Fitting an antibody to Bacillus subtilis YunG

A tyrosine sits on a strand of YunG, an uncharacterized protein from Bacillus subtilis, offering a binder both a ring to lean on and a hydroxyl to hydrogen-bond with. Nearby loops and helices complete the site addressed by this antibody Fv.

The target: MEHVKYILKQSWSRHSSSKWTEECPSCGQCGVTALVIQDHFGGTIFKTRVDESWHFYNSINGVVYDFTSEQFQAPIEYQHIPSSREEAFLDTNEEQYQHLREAFSRHMNSISEET

The starting antibody: VH: EVQLVQSGAEVKKPGESLKISCKGSGYDSDFNQIAWVRQMPGKGLEWMGMIYIDMSQTRYSPSFQGQVTISADKSITTAYLQWSSLKASDTAMYYCARYDFLLYGTLGYWGQGTLVTVSS VL: DIVMTQTPLSSPVTLGQPASISCRSSQSLSQPYSGVQFSWLQQRPGQPPRLLIYKVSDRASGVPDRFSGSGAGTDFTLKISRVEAEDVGVYYCMQSQNDGFTFGGGTKVEIK

Folding the sequences together gives this model.
Amino acid sequence: MEHVKYILKQSWSRHSSSKWTEECPSCGQCGVTALVIQDHFGGTIFKTRVDESWHFYNSINGVVYDFTSEQFQAPIEYQHIPSSREEAFLDTNEEQYQHLREAFSRHMNSISEET
Amino acid sequence: EVQLVQSGAEVKKPGESLKISCKGSGYDSDFNQIAWVRQMPGKGLEWMGMIYIDMSQTRYSPSFQGQVTISADKSITTAYLQWSSLKASDTAMYYCARYDFLLYGTLGYWGQGTLVTVSS
Amino acid sequence: DIVMTQTPLSSPVTLGQPASISCRSSQSLSQPYSGVQFSWLQQRPGQPPRLLIYKVSDRASGVPDRFSGSGAGTDFTLKISRVEAEDVGVYYCMQSQNDGFTFGGGTKVEIK
């Protein structure tokens, strides 16, 4: 978990979400992150309602992971509503998705070869 | 170097409680997902459950749900497997293993095992 | 639950000869977006299990290239190209993508 969070923090940028900042690297990244995590680790995409928006996250082998939870000031309620790549993709675009996917793969491969 | 060091062998009587431990140490600081695996004498491997420490999520195999308690202390990078009342059929070797995302969700690092013997 | 069935149960092999171990899952492990989370473990006598192969065919660190994994869907194979004395032990397949972790029943490799 912490290795994946570290890799994500190195991979998130303005190019994967316009809401990115140094103080909130996970801001605006939930849809694009859910897609990239599914690309590497499989599982399903869940959603929950946060205020007026959907928040996307992952379920991998029955364990819930919210890699972008740090964007929230307070704990949120997780409803575990089944979602899809199609719905998560509405939260991002092809350019942002390809950017994060490429960056994450590069950092994953770099750390994997060192171990 | 990642290491999982388990507590020592136990000899117990039926009805007694027991808590065994698995401490993570070494180069890698990502100690947050630990599986417990039972191996009865002369038998294969059985997944008992897993704990994801950061979100306090514990998942049990259906065969072990309600039979054991899996817990952890993140501050000392230690996972626990616990019985409230041991049975003779709990005699086995118990392994802890670390789930590793870098190995695409496999059990890449294993402890040395804790032998638990339960006899009258 | 996914059931993993290994064959053979025992594989006596002459030193220097190949060994082949099969594992069949009760459900397809194919995934549309990611690789298959399927592994091979080795347990030498008196030792804990050790990861040999992950993601079907990727060798873990320190595993000799005489070990190779292959397969897709429901059928997976571990091959040892030339069995050495230190390869004696029990080999387990494992899936780690659905319904928790499921192990095969094991295949004992021993020297004739």

All structures and binding effects here were computed, and none was measured. Antibody residues carry H: or L: for the heavy or light chain and are numbered sequentially along each. Unprefixed residues, such as that tyrosine, Y65, or the histidine H3, belong to YunG. Each mutant was built on and compared with the reference, the best design up to that point.

H:Y52D/L:G35V/L:Q37R ranked higher than the start and became the reference. In the second heavy-chain loop, H:Y52 had rested against M1, V63 and Y65; the smaller aspartate kept V63 and hydrogen-bonded to Y65. In the first light-chain loop, valine replaced a glycine with no steady partner, pairing backbones with D39 and touching H40. The arginine traded glutamine's bond to the F41 backbone for bonds to the D39 and H40 backbones, at a helix end where exposed carbonyls generally welcome positive charge. The pose also shifted, and no single mutation could take the credit.

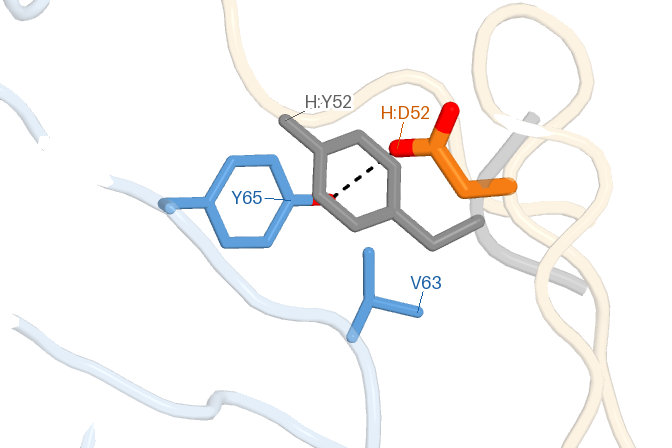
H:Y52D beside V63 and Y65, with the old binder laid onto the new pose, the old side chain gray, the new one orange and target residues blue. Dashes in these pictures mark polar contacts in a single prediction; the description keeps to bonds found in a majority of the models.

L:Y33F scored level with the reference and was not kept. Without the hydroxyl, contact with Y97 disappeared, but the ring still met R101 and the backbone bond to it survived. The hydroxyl seemed dispensable.

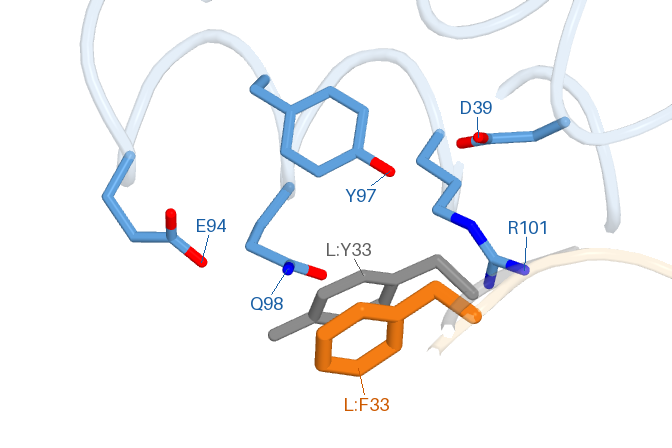
L:Y33F with target residues including Y97 and R101.

The calculation strongly disfavored H:Q33W/L:Y33W/L:V35K. The original residues had engaged I60, N61 and Y65 through H:Q33, Y97 and R101 through L:Y33, and D39 and H40 through L:V35. The mutant could not be placed reliably, so crowding by the larger side chains remained only a guess.

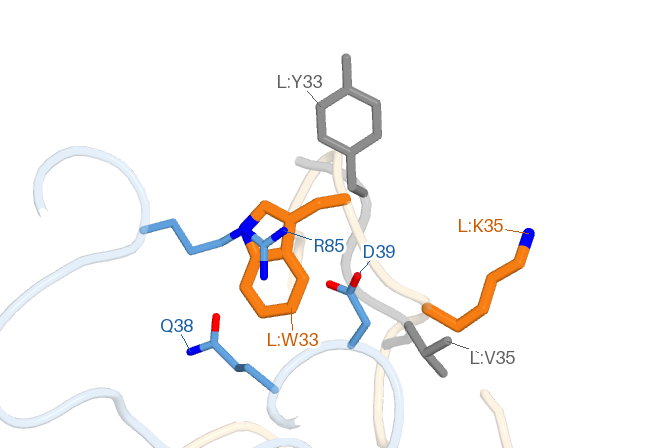
L:Y33W/L:V35K with Q38, D39 and R85, the old binder overlaid on the new pose.

L:R37F made no real difference to the ranking, and arginine stayed. Its hydrogen bonds to the D39 and H40 backbones gave way to a ring lying against H40, F41 and G42. Packing apparently compensated for the lost polar contacts.

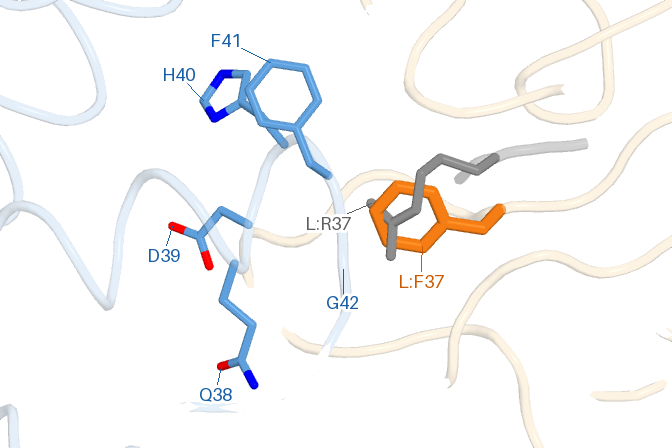
L:R37F beside the target stretch from Q38 to G42.

H:Y104F, in the third heavy-chain loop, also tied and was set aside. Phenylalanine lost the hydrogen bond to N109 but still sat against H40 and M108, suggesting that the ring mattered more than its hydroxyl.

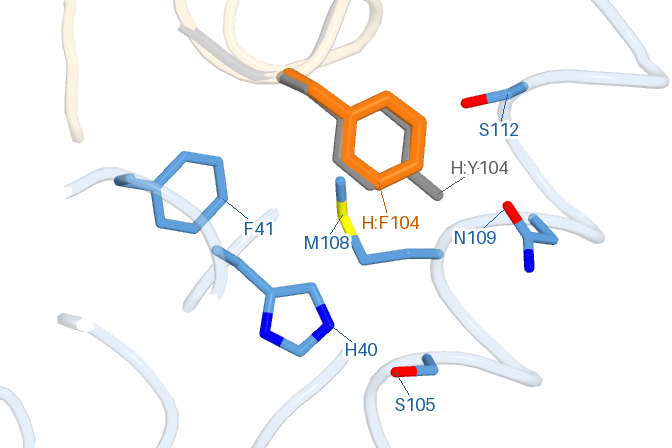
H:Y104F with H40, M108, N109 and their neighbors.

H:D28Y/L:V35H/L:R37T ranked lower. The tyrosine exchanged a backbone bond to H3 for packing with M1 and H3, while the histidine reproduced valine's contacts. Threonine held none of arginine's contacts with D39, H40 and F41. Its short reach was a plausible cause, though it was not tested alone.

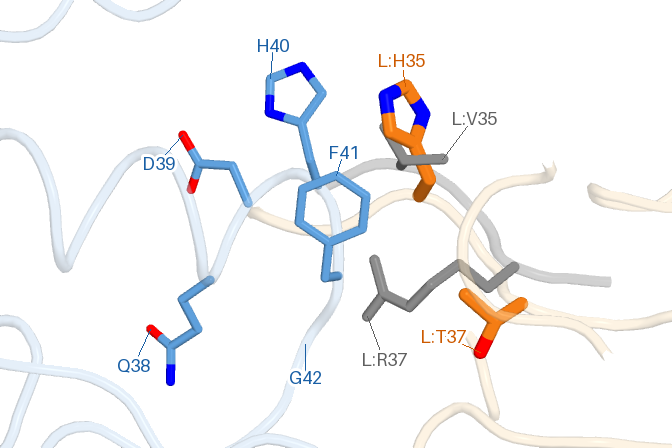
L:V35H/L:R37T near D39, H40 and F41.

With H:Q33M, the ranking hardly moved and the reference stood. Glutamine had hydrogen-bonded to N61, Y65 and the I60 backbone, whereas methionine only grazed that patch. The contacts did not explain why losing those bonds cost so little.

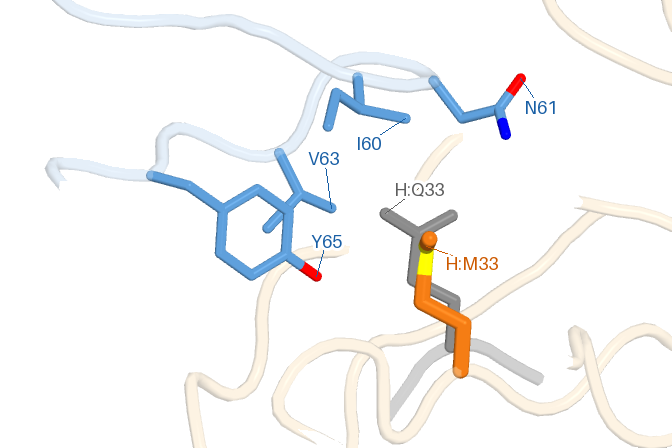
H:Q33M among I60, N61, V63 and Y65.

H:D30A was neither favored nor disfavored, and was not carried forward. Alanine still touched E2 but gave up aspartate's packing with V4 and its bond to that residue's backbone. It also removed a negative charge close to E2, so loss and relief may have cancelled.

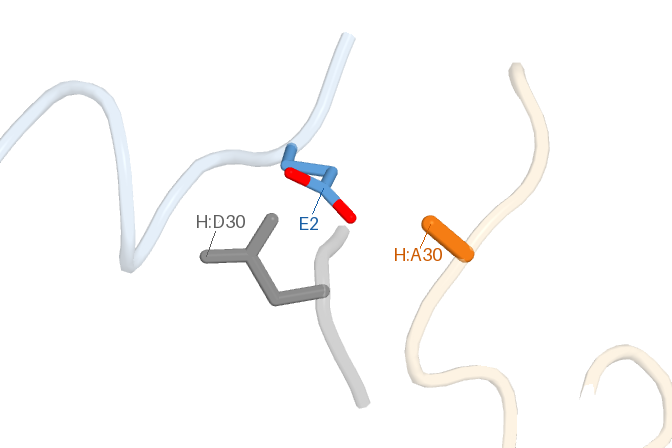
H:D30A beside E2, the old binder overlaid on the new pose.

H:M50R scored below the reference. Arginine retained methionine's contact with N61 and added a bond to its backbone, but H:Q33 and H:R59 both lost interactions with N61. A long, charged newcomer may have disturbed the arrangement around this target loop.

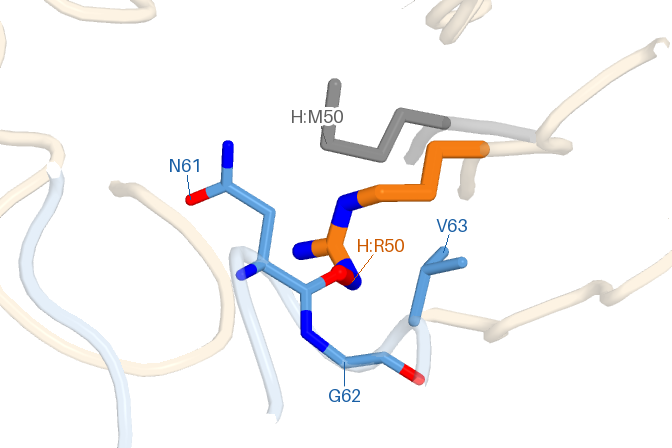
H:M50R next to N61, G62 and V63.

H:F101Y was disfavored too. Phenylalanine had nestled among H3, V4, I7, F41 and M108, a largely hydrophobic pocket. Tyrosine gained a hydrogen bond to H3 but lost I7 and M108, probably because its polar tip fitted poorly among nonpolar side chains.

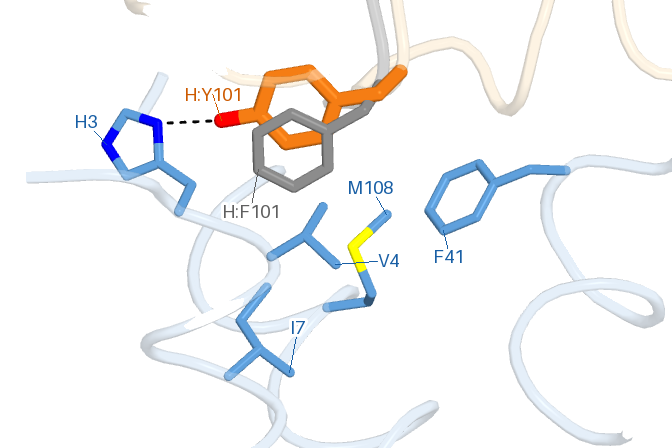
H:F101Y with H3, V4, I7, F41 and M108.

The calculation favored H:M55K, which joined the reference. Methionine had only brushed V63 and V64, while lysine lay against V63 and Y65. No salt bridge appeared, so the benefit may have come from lysine's hydrocarbon stem covering the strand while its charged end stayed in water.

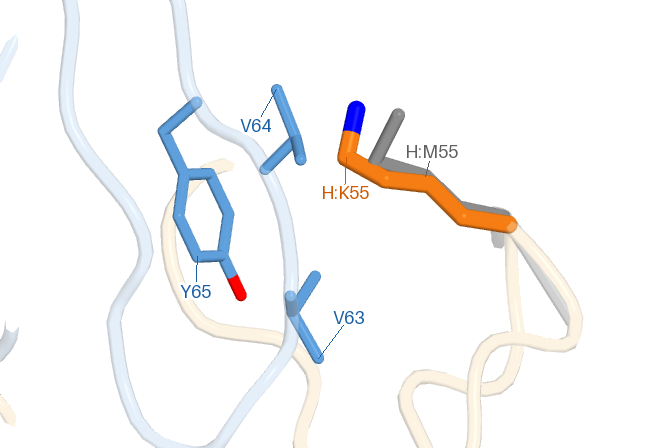
H:M55K alongside V63, V64 and Y65.

H:D28S/H:K55Y/L:S34R ranked below this new reference. Serine lost an already faint contact with the target's N-terminus, and tyrosine merely skimmed V63 and Y65 where lysine had packed. Unlike L:S34, which had scarcely reached D39, the arginine bonded to Q38, but it brought positive charge near R85. Looser packing and repulsion could both have contributed.

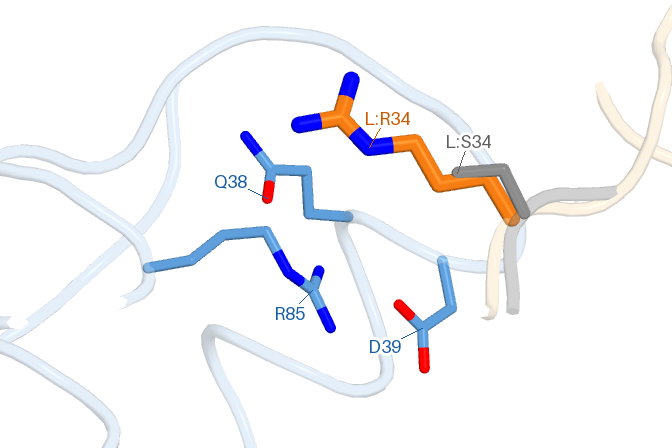
L:S34R with Q38, D39 and R85.

H:D28W/H:F31I/H:Q33Y, all in the first heavy-chain loop, scored far below the reference. Tryptophan remained as peripheral as aspartate, and isoleucine kept phenylalanine's contacts with Y65 and F67 but not V4. Tyrosine preserved glutamine's bonds to I60 and Y65 while losing the one to N61. Neighboring binder residues also let go of I60, N61 and V64, hinting that a ring at H:33 was too bulky, although the mutations could not be separated.

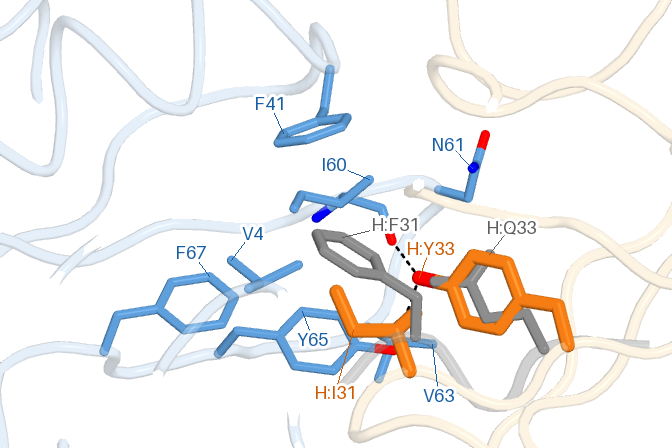
H:F31I/H:Q33Y with target residues including I60, N61, Y65 and F67.

H:F31V scored above the reference and replaced it. Valine released V4 but maintained phenylalanine's packing with Y65 and F67. Meanwhile H:S29 gained a bond to the E2 backbone, and the charge of H:D30 no longer sat close to E2. The smaller side chain may have let the loop settle more comfortably against the N-terminus.

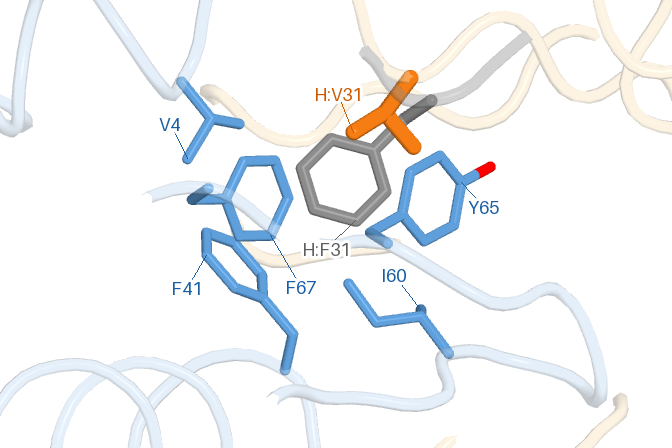
H:F31V with V4, Y65, F67 and nearby residues.

Reversing a charge with H:D30K lowered the ranking. Lysine formed a salt bridge with E2 and touched M1, but abandoned aspartate's packing with H3 and V4 and its bonds to the V4 and K5 backbones. Aspartate suits the exposed amides at the start of a helix, and in this reference that fit seemed worth more than the salt bridge. The earlier tie with alanine had come when aspartate was still close to E2.

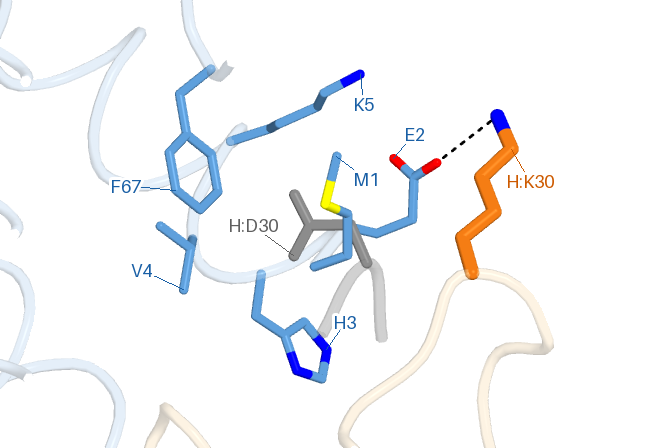
H:D30K with target residues M1 through K5 and F67.

H:F101N/H:Y104F/L:R37T ranked far lower. It removed the ring from the hydrophobic pocket, the hydroxyl bonded to N109 and the arginine that held D39 and H40. No trustworthy pose emerged to show what replaced them. Since H:Y104F alone had been neutral, suspicion fell on the other two mutations.

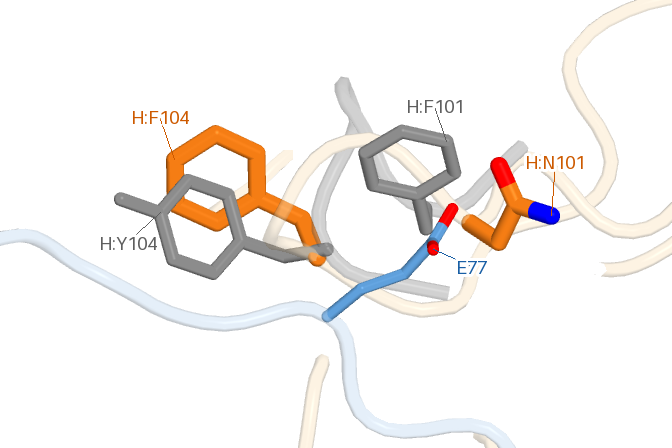
H:F101N/H:Y104F with E77, the old binder overlaid on the new pose.

The best design overall carried H:F31V/H:Y52D/H:M55K/L:G35V/L:Q37R and ranked far above the start, with a confidently predicted interface.

Its sequence: VH: EVQLVQSGAEVKKPGESLKISCKGSGYDSDVNQIAWVRQMPGKGLEWMGMIDIDKSQTRYSPSFQGQVTISADKSITTAYLQWSSLKASDTAMYYCARYDFLLYGTLGYWGQGTLVTVSS VL: DIVMTQTPLSSPVTLGQPASISCRSSQSLSQPYSVVRFSWLQQRPGQPPRLLIYKVSDRASGVPDRFSGSGAGTDFTLKISRVEAEDVGVYYCMQSQNDGFTFGGGTKVEIK

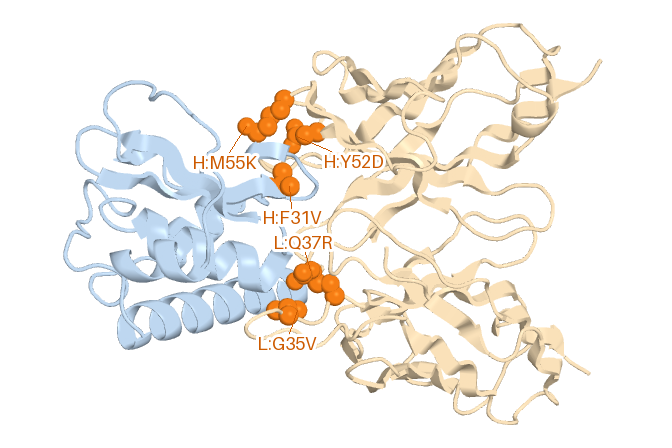
The final complex, with YunG pale blue, the antibody pale orange and side chains that differ from the start as orange spheres.

The predictions favored a binder that matched several distinct surfaces of YunG. The pocket lined by V4, I7, F41 and M108 preferred phenylalanine to tyrosine at H:101, while either ring served at H:104 against H40 and M108. Around Y65, the preferred residues were a compact valine at H:31 and lysine at H:55, accompanied by a hydrogen-bonding aspartate at H:52 and a slender glutamine or methionine at H:33. The stretch from D39 to F41 took a backbone partner at L:35 and a side chain large enough to reach it at L:37, either arginine or phenylalanine. Aspartate at H:30 suited the start of the N-terminal helix.

The calculations argued against a polar group at H:101, arginine at H:50 and lysine at H:30. Less certainly, since these came in combinations, they also argued against large rings at H:33, threonine at L:37 and positive charge near R85. A new hydrogen bond or salt bridge was not enough to improve predicted binding when the surrounding fit was lost.